Scientist: The starting design is a nanobody against a NUDIX domain-containing protein from Clostridia.

Target: MVQVAFYDRAEDSVYKFAVIGAKKDGRWLLCRHGKRNTWECPGGHREAGERIEDTAKRELFEETGAETYVLHPVCAYSCMRNGGEASFGMLYFAQIESLGILPDYEIAEVKCFDELPKEREFWTYPDIQPYLIEKLDSFIEKGLAKE

Nanobody: DVQLVESGGGLVQAGGSLRLSCAASGFTSSSPLMYWGRQAPGKGREWVSGIWLPSGRTAYASSVKGRFTISRDNAKNTLYLQMNNLKPEDTALYYCVKYVDDYLGSGATVGTVDYWGQGTQVTVSS

Modelled complex:
Amino acid sequence: MVQVAFYDRAEDSVYKFAVIGAKKDGRWLLCRHGKRNTWECPGGHREAGERIEDTAKRELFEETGAETYVLHPVCAYSCMRNGGEASFGMLYFAQIESLGILPDYEIAEVKCFDELPKEREFWTYPDIQPYLIEKLDSFIEKGLAKE
Amino acid sequence: DVQLVESGGGLVQAGGSLRLSCAASGFTSSSPLMYWGRQAPGKGREWVSGIWLPSGRTAYASSVKGRFTISRDNAKNTLYLQMNNLKPEDTALYYCVKYVDDYLGSGATVGTVDYWGQGTQVTVSS
Repeated sequence: MVQVAFYDRAEDSVYKFAVIGAKKDGRWLLCRHGKRNTWECPGGHREAGERIEDTAKRELFEETGAETYVLHPVCAYSCMRNGGEASFGMLYFAQIESLGILPDYEIAEVKCFDELPKEREFWTYPDIQPYLIEKLDSFIEKGLAKE
Repeated sequence: DVQLVESGGGLVQAGGSLRLSCAASGFTSSSPLMYWGRQAPGKGREWVSGIWLPSGRTAYASSVKGRFTISRDNAKNTLYLQMNNLKPEDTALYYCVKYVDDYLGSGATVGTVDYWGQGTQVTVSS
């Protein structure tokens, strides 16, 4: 079981990954890896020389082909298995205006969803990303970003 | 204010090589992405290759991997595409793209794709 916790933020050097909850036309935009039947938010690990925001921009492009957007930092989060060390990510919210060509990487499909299924078999990260969506719903409700 | 000018296209025999250049001016953006795209007549746009500034990570479409090499000279603000072992199916208008971003007072970032140049024609004869 993975435990998720949220924080206002952390030092940039702590973040190992970025995850972007993306919406277009009021709907959640998710991606599916070509070797999977599951869905996930765009995101991935930080590479050498990147600030975590650079990671978010890169992963958003690579995994959706987004061309115009507004990217909001939301919060830090941690993932921890029982007895293990926590790893930290930065959660973003992106309001996508337009998409371009999906780059020829590992993502086979990008799709919009009006509502996100709660079934574990839908999610690539069922113990993590549903909780990120709940956090994003709260962020959007407070009016800190436009859908 | 931002200009992208592609050059280096031309007519080349199959198996040959060309080096494309994209000179960028009029921007100071820290945006991490530049890429090459192409469009053959009557077809949609195709992503070809990209490079990420902070890491220097490069990526290539499967159709060109192993034949094309992207690079960037930050001092000259110029993006390059070395194209080797060219094939007739590489015939297209090649263009470069830069993402730009701007920070809002709220801490959010507006990102836009951006600044398509006029392109440079590559024609590969069989």

How does it sit?

Colleague: Every structure and outcome here comes from computer prediction, with nothing measured. Numbering runs sequentially along each chain, without an antibody scheme.

The binder's Leu33, Tyr35, Trp52 and Tyr99 gather around Phe61 on a target helix. Binder Asp101 forms a salt bridge with target Lys57, and binder Arg57 with target Glu47 and Glu62. CDR3 hydrogen bonds, backbone to backbone, with the target strand from Glu67 to Leu71, while framework residues meet the target's Ile101, Pro103 and Tyr105.

Scientist: What does the binder swap Asp114 to Pro do?

Colleague: Computed binding goes up sharply. This CDR3 aspartate has no lasting contact, whereas proline rests against target Glu67. Removing a negative charge near that glutamate may help, as may stiffening the loop. This candidate becomes the baseline.

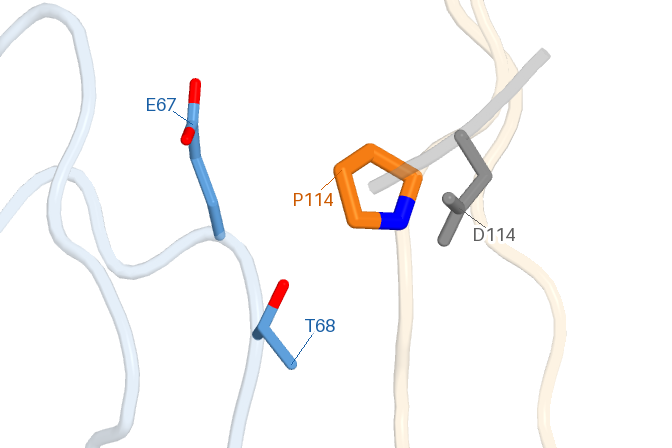
Asp114 to Pro beside target Glu67 and Thr68, with the old side chain gray, the new one orange and target residues blue. The close-ups each come from a single predicted structure, whose polar contacts are dashed; the text counts only contacts that most of the models share.

Scientist: And Pro114 to Arg?

Colleague: That is a large predicted loss. The candidate cannot be placed reliably, so there are no new contacts to read. Arginine might seem a good partner for target Glu67, but proline's compact, rigid ring probably matters more than charge. Proline stays.

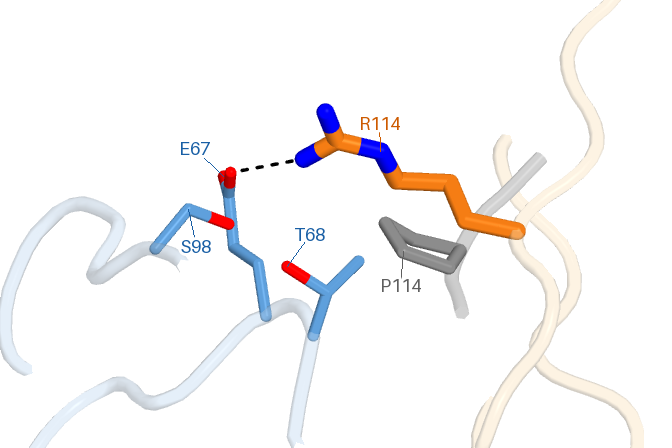
Pro114 to Arg near target Glu67, Thr68 and Ser98.

Scientist: What about Tyr99 to Asp, also in CDR3?

Colleague: It ranks far worse, and its placement is uncertain. Tyrosine lies against target Phe61 and Glu67 and hydrogen bonds to the backbone of Ala66. Aspartate presumably lacks the reach and surface to replace it, and brings negative charge toward Glu67. Tyrosine is kept.

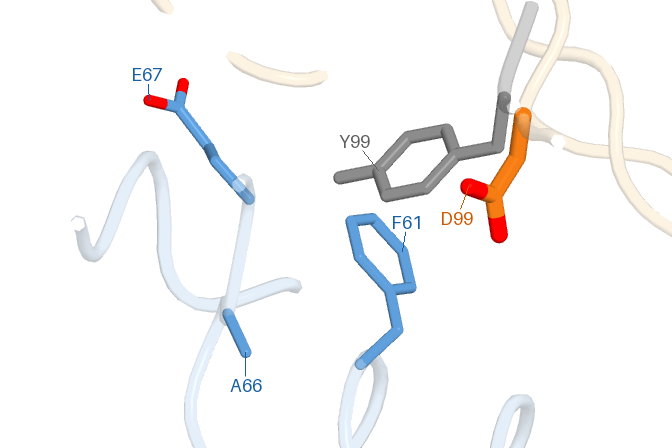
Tyr99 to Asp, laid onto the earlier design's pose, with target Phe61, Ala66 and Glu67.

Scientist: How does Ser106 to Asp fare?

Colleague: Predicted affinity increases. Neither side chain at this CDR3 position makes a persistent contact with the target. Binder Trp52 newly touches target Asp54, but that does not clearly explain the gain. Asp106 joins the baseline.

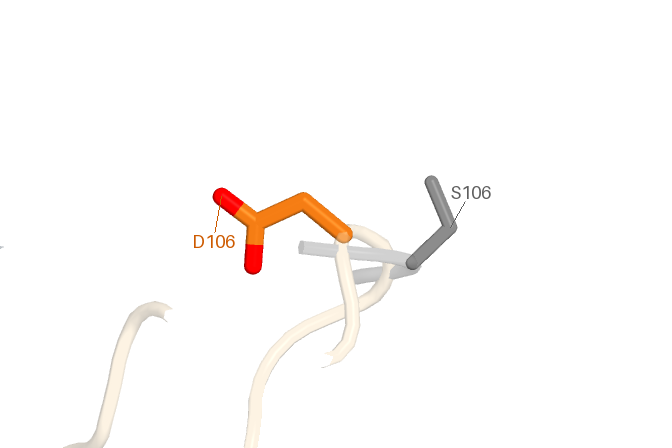
Ser106 to Asp, with no target residue close enough to draw.

Scientist: And Gly111 to Arg?

Colleague: Computed binding goes up. In CDR3, glycine only grazes target Tyr69 and Val70. Arginine lies against Val70 and forms a salt bridge with target Glu97, so its long stem and charged tip both seem useful. Binder Trp52 also exchanges contacts with target Glu50 and Asp54 for Phe61. Arg111 is carried forward.

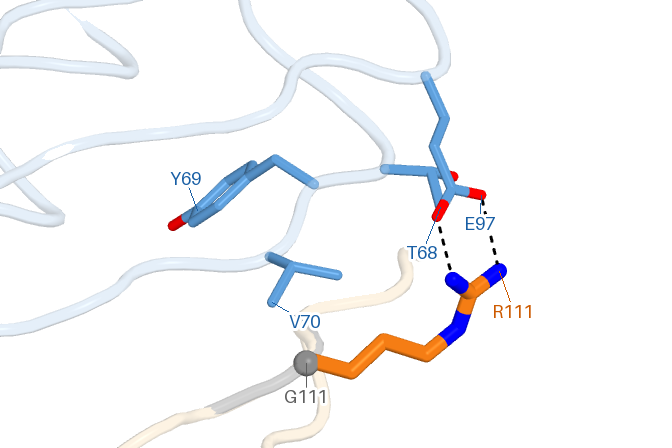
Gly111 to Arg with target Thr68, Tyr69, Val70 and Glu97.

Scientist: What happens with Leu33 to Asn, in CDR1?

Colleague: Predicted affinity decreases steeply. Leucine touches target Phe61, while asparagine holds no contact. Binder Pro32 also loses target Lys57, and binder Tyr99 loses its hydrogen bond to target Ala66. A polar amide seems a poor neighbor for the phenyl ring, so leucine stays.

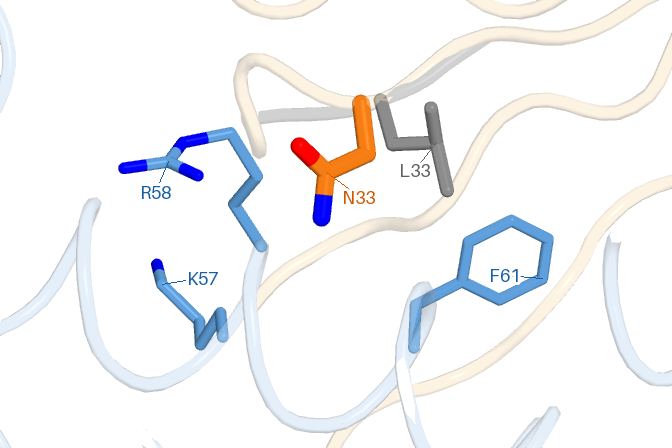
Leu33 to Asn with target Lys57, Arg58 and Phe61.

Scientist: And Leu33 to Ile?

Colleague: It ranks about the same. Isoleucine keeps the contact with target Phe61, suggesting that nonpolar bulk matters more here than exact branching. The baseline retains leucine.

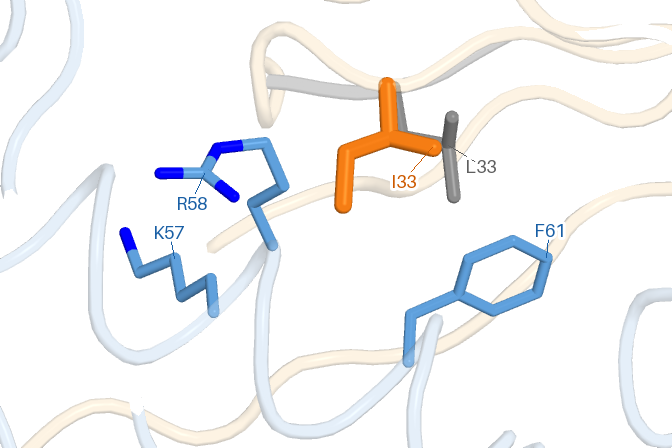
Leu33 to Ile with target Lys57, Arg58 and Phe61.

Scientist: What does Val110 to Asn do in CDR3?

Colleague: It is expected to reduce affinity. Both residues make a backbone hydrogen bond with target Leu71, but asparagine trades valine's nonpolar contact with Leu71 for a hydrogen bond to target Glu53. That bond apparently does not make up the loss, and valine remains.

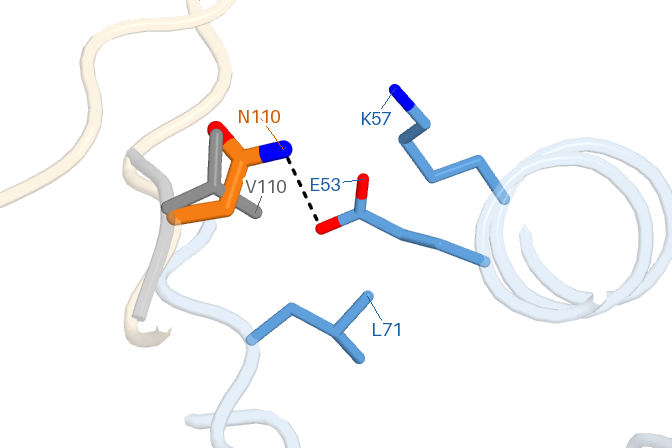
Val110 to Asn with target Glu53, Lys57 and Leu71.

Scientist: How about Ser29 to Gly, in CDR1?

Colleague: That is a predicted gain, though neither residue stays in touch with the target. Elsewhere, binder Ser55 meets target Gly49, binder Asp101 no longer sits near the like charge of target Glu53, and binder Arg57 loses a hydrogen bond to target Tyr105. Glycine may let the loop settle differently, but the cause is unclear. Gly29 enters the baseline.

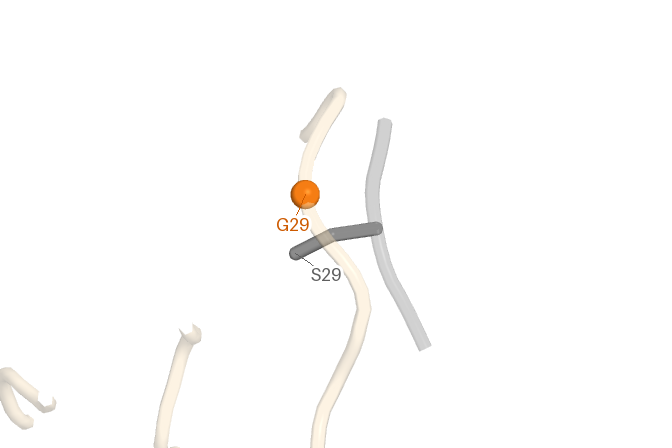
Ser29 to Gly, with no target residue near enough to show.

Scientist: And Thr112 to His?

Colleague: Computed binding goes down sharply. Both CDR3 residues touch target Tyr69 and bond to its backbone. However, binder Tyr99 loses target Phe61, binder Ser55 loses target Gly49, and binder Asp101 again approaches target Glu53. The larger ring may unsettle the wider fit, so threonine stays.

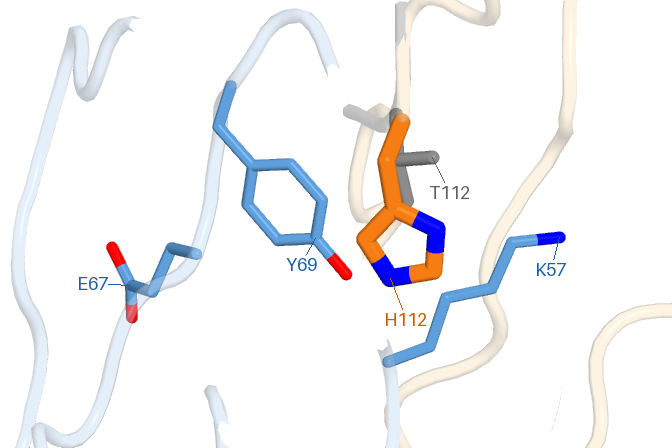
Thr112 to His with target Lys57, Glu67 and Tyr69.

Scientist: What about Thr112 to Val?

Colleague: Predicted affinity is essentially unchanged. Valine preserves the contacts with target Tyr69, although binder Tyr103 loses a hydrogen bond to target Lys57. Together with histidine, this suggests that a small, branched shape matters more than the hydroxyl. The baseline keeps threonine.

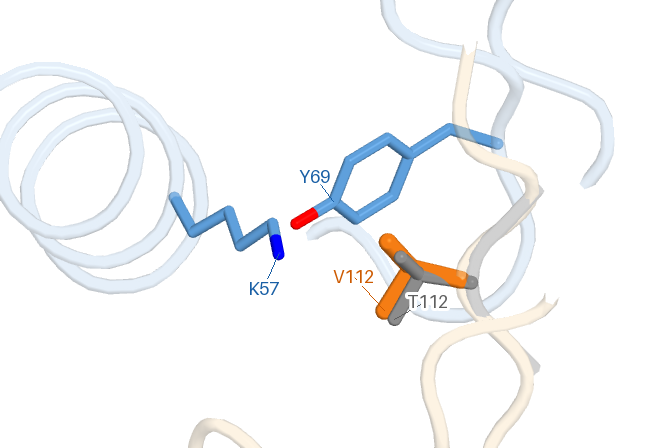
Thr112 to Val with target Lys57 and Tyr69.

Scientist: How does Tyr35 to Phe fare in CDR1?

Colleague: It ranks far worse. Either ring touches target Phe61, so that contact does not explain it. Binder Ser55 loses target Gly49, binder Tyr103 loses its bond to target Lys57, and binder Asp101 nears target Glu53. The hydroxyl perhaps helps organize the binding surface, and tyrosine is retained.

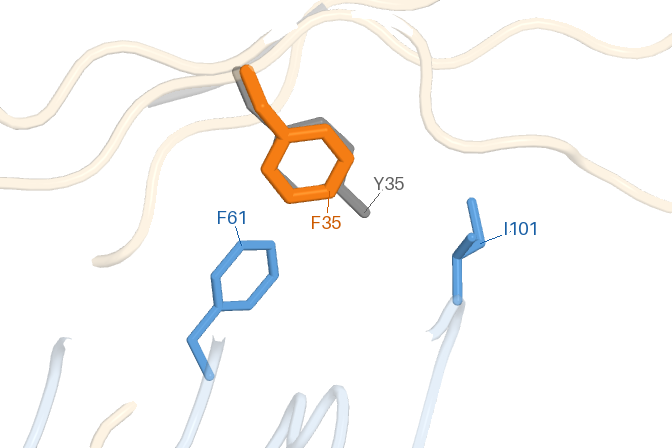
Tyr35 to Phe with target Phe61 and Ile101.

Scientist: And Thr109 to Leu, in CDR3?

Colleague: The predicted loss is large. Threonine touches target His72, and leucine adds Val70, but the nanobody shifts. Despite new contacts elsewhere, binder Pro32 loses target Lys57, and the framework's Arg45 and Trp47 lose target Ile101 and Pro103. Leucine may be too bulky for the original arrangement, so threonine stays.

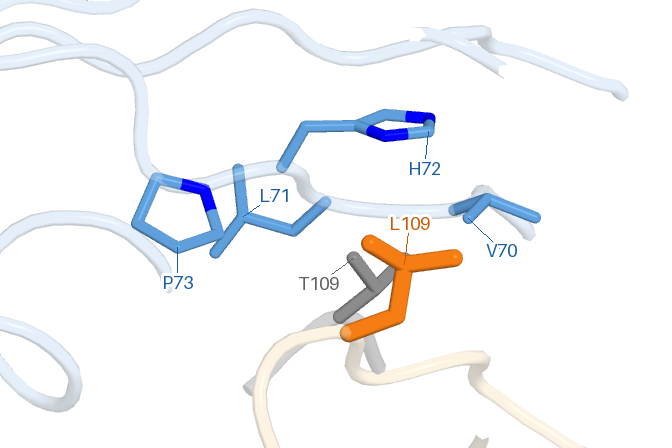
Thr109 to Leu with target Val70, Leu71, His72 and Pro73.

Scientist: What does Ala108 to Asn do?

Colleague: Computed binding holds about level. This CDR3 position keeps its contact with target Pro73, and asparagine adds a hydrogen bond to target Arg9. That bond may merely repay the cost of displacing water. Alanine remains.

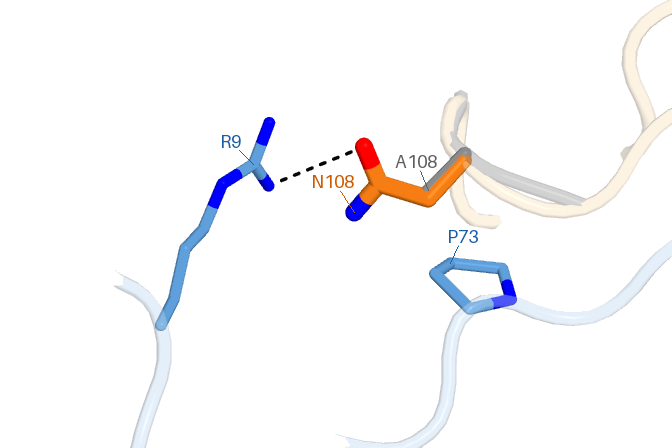
Ala108 to Asn with target Arg9 and Pro73.

Scientist: And Asp101 to Pro, in CDR3?

Colleague: Predicted affinity decreases. Aspartate forms a salt bridge with target Lys57, which proline hardly reaches, and binder Tyr103 also loses its hydrogen bond to that lysine. The missing charge is a likely cause, though proline could also distort the loop. Aspartate is kept.

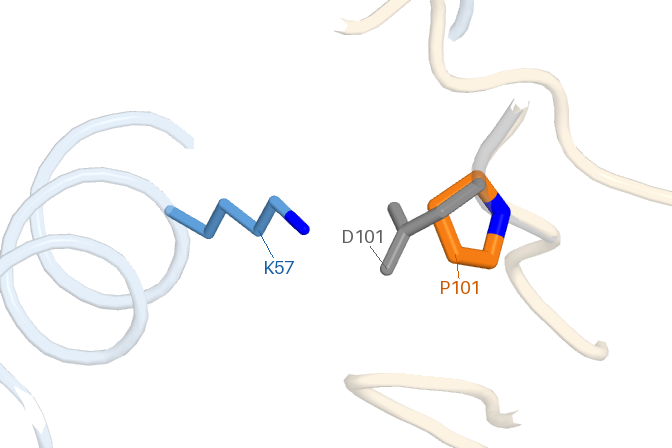
Asp101 to Pro beside target Lys57.

Scientist: What about Pro54 to Tyr, in CDR2?

Colleague: It ranks much the same. Both residues rest against target Asp54, and the larger ring finds no additional partner. The baseline keeps proline.

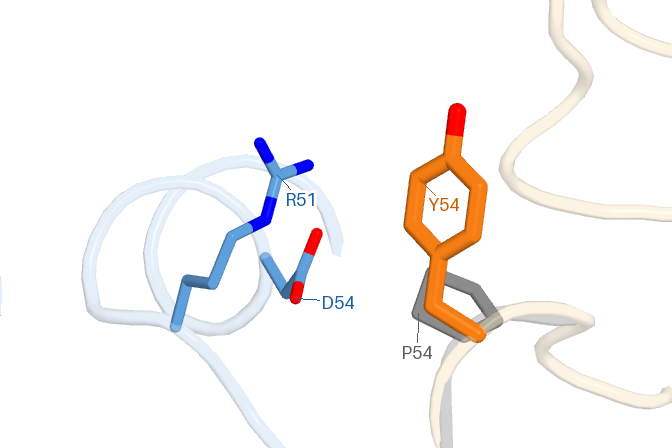
Pro54 to Tyr with target Arg51 and Asp54.

Scientist: Which design comes out best overall?

Colleague: The one combining Asp114 to Pro, Ser106 to Asp, Gly111 to Arg and Ser29 to Gly. It ranks far better than the start, and its interface is predicted with confidence.

Best design: DVQLVESGGGLVQAGGSLRLSCAASGFTGSSPLMYWGRQAPGKGREWVSGIWLPSGRTAYASSVKGRFTISRDNAKNTLYLQMNNLKPEDTALYYCVKYVDDYLGDGATVRTVPYWGQGTQVTVSS

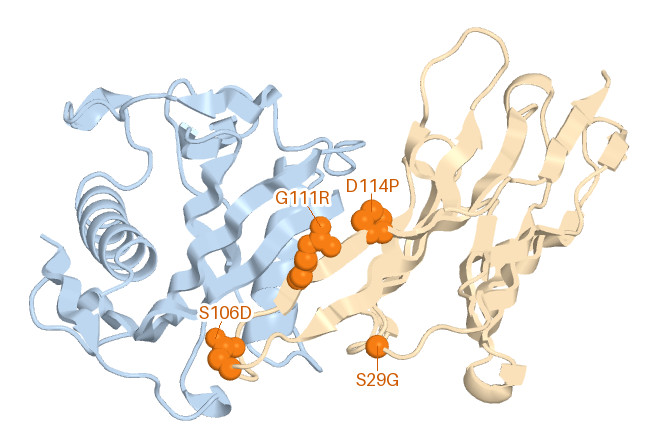
The whole final complex, with the target pale blue, the binder pale orange and side chains that differ from the start as orange spheres.

Scientist: So what does this target want from a binder?

Colleague: Around target Phe61, the predictions favor leucine or isoleucine at binder position 33 and tyrosines at 35 and 99. Along the target strand, they favor valine at binder position 110 against Leu71, threonine or valine at 112 against Tyr69, and proline at 114 against Glu67. They also favor binder Asp101 paired with target Lys57 and binder Arg111 with target Glu97. Binder Gly29 and Asp106 bring predicted gains without direct contact.

The swaps they disfavor put small polar residues at binder positions 33, 99 or 110, add bulk at 109 or 112, strip the hydroxyl from Tyr35, or put proline at 101 or a charged residue at 114. An added contact alone, as at 108 or 109, does not ensure a predicted gain.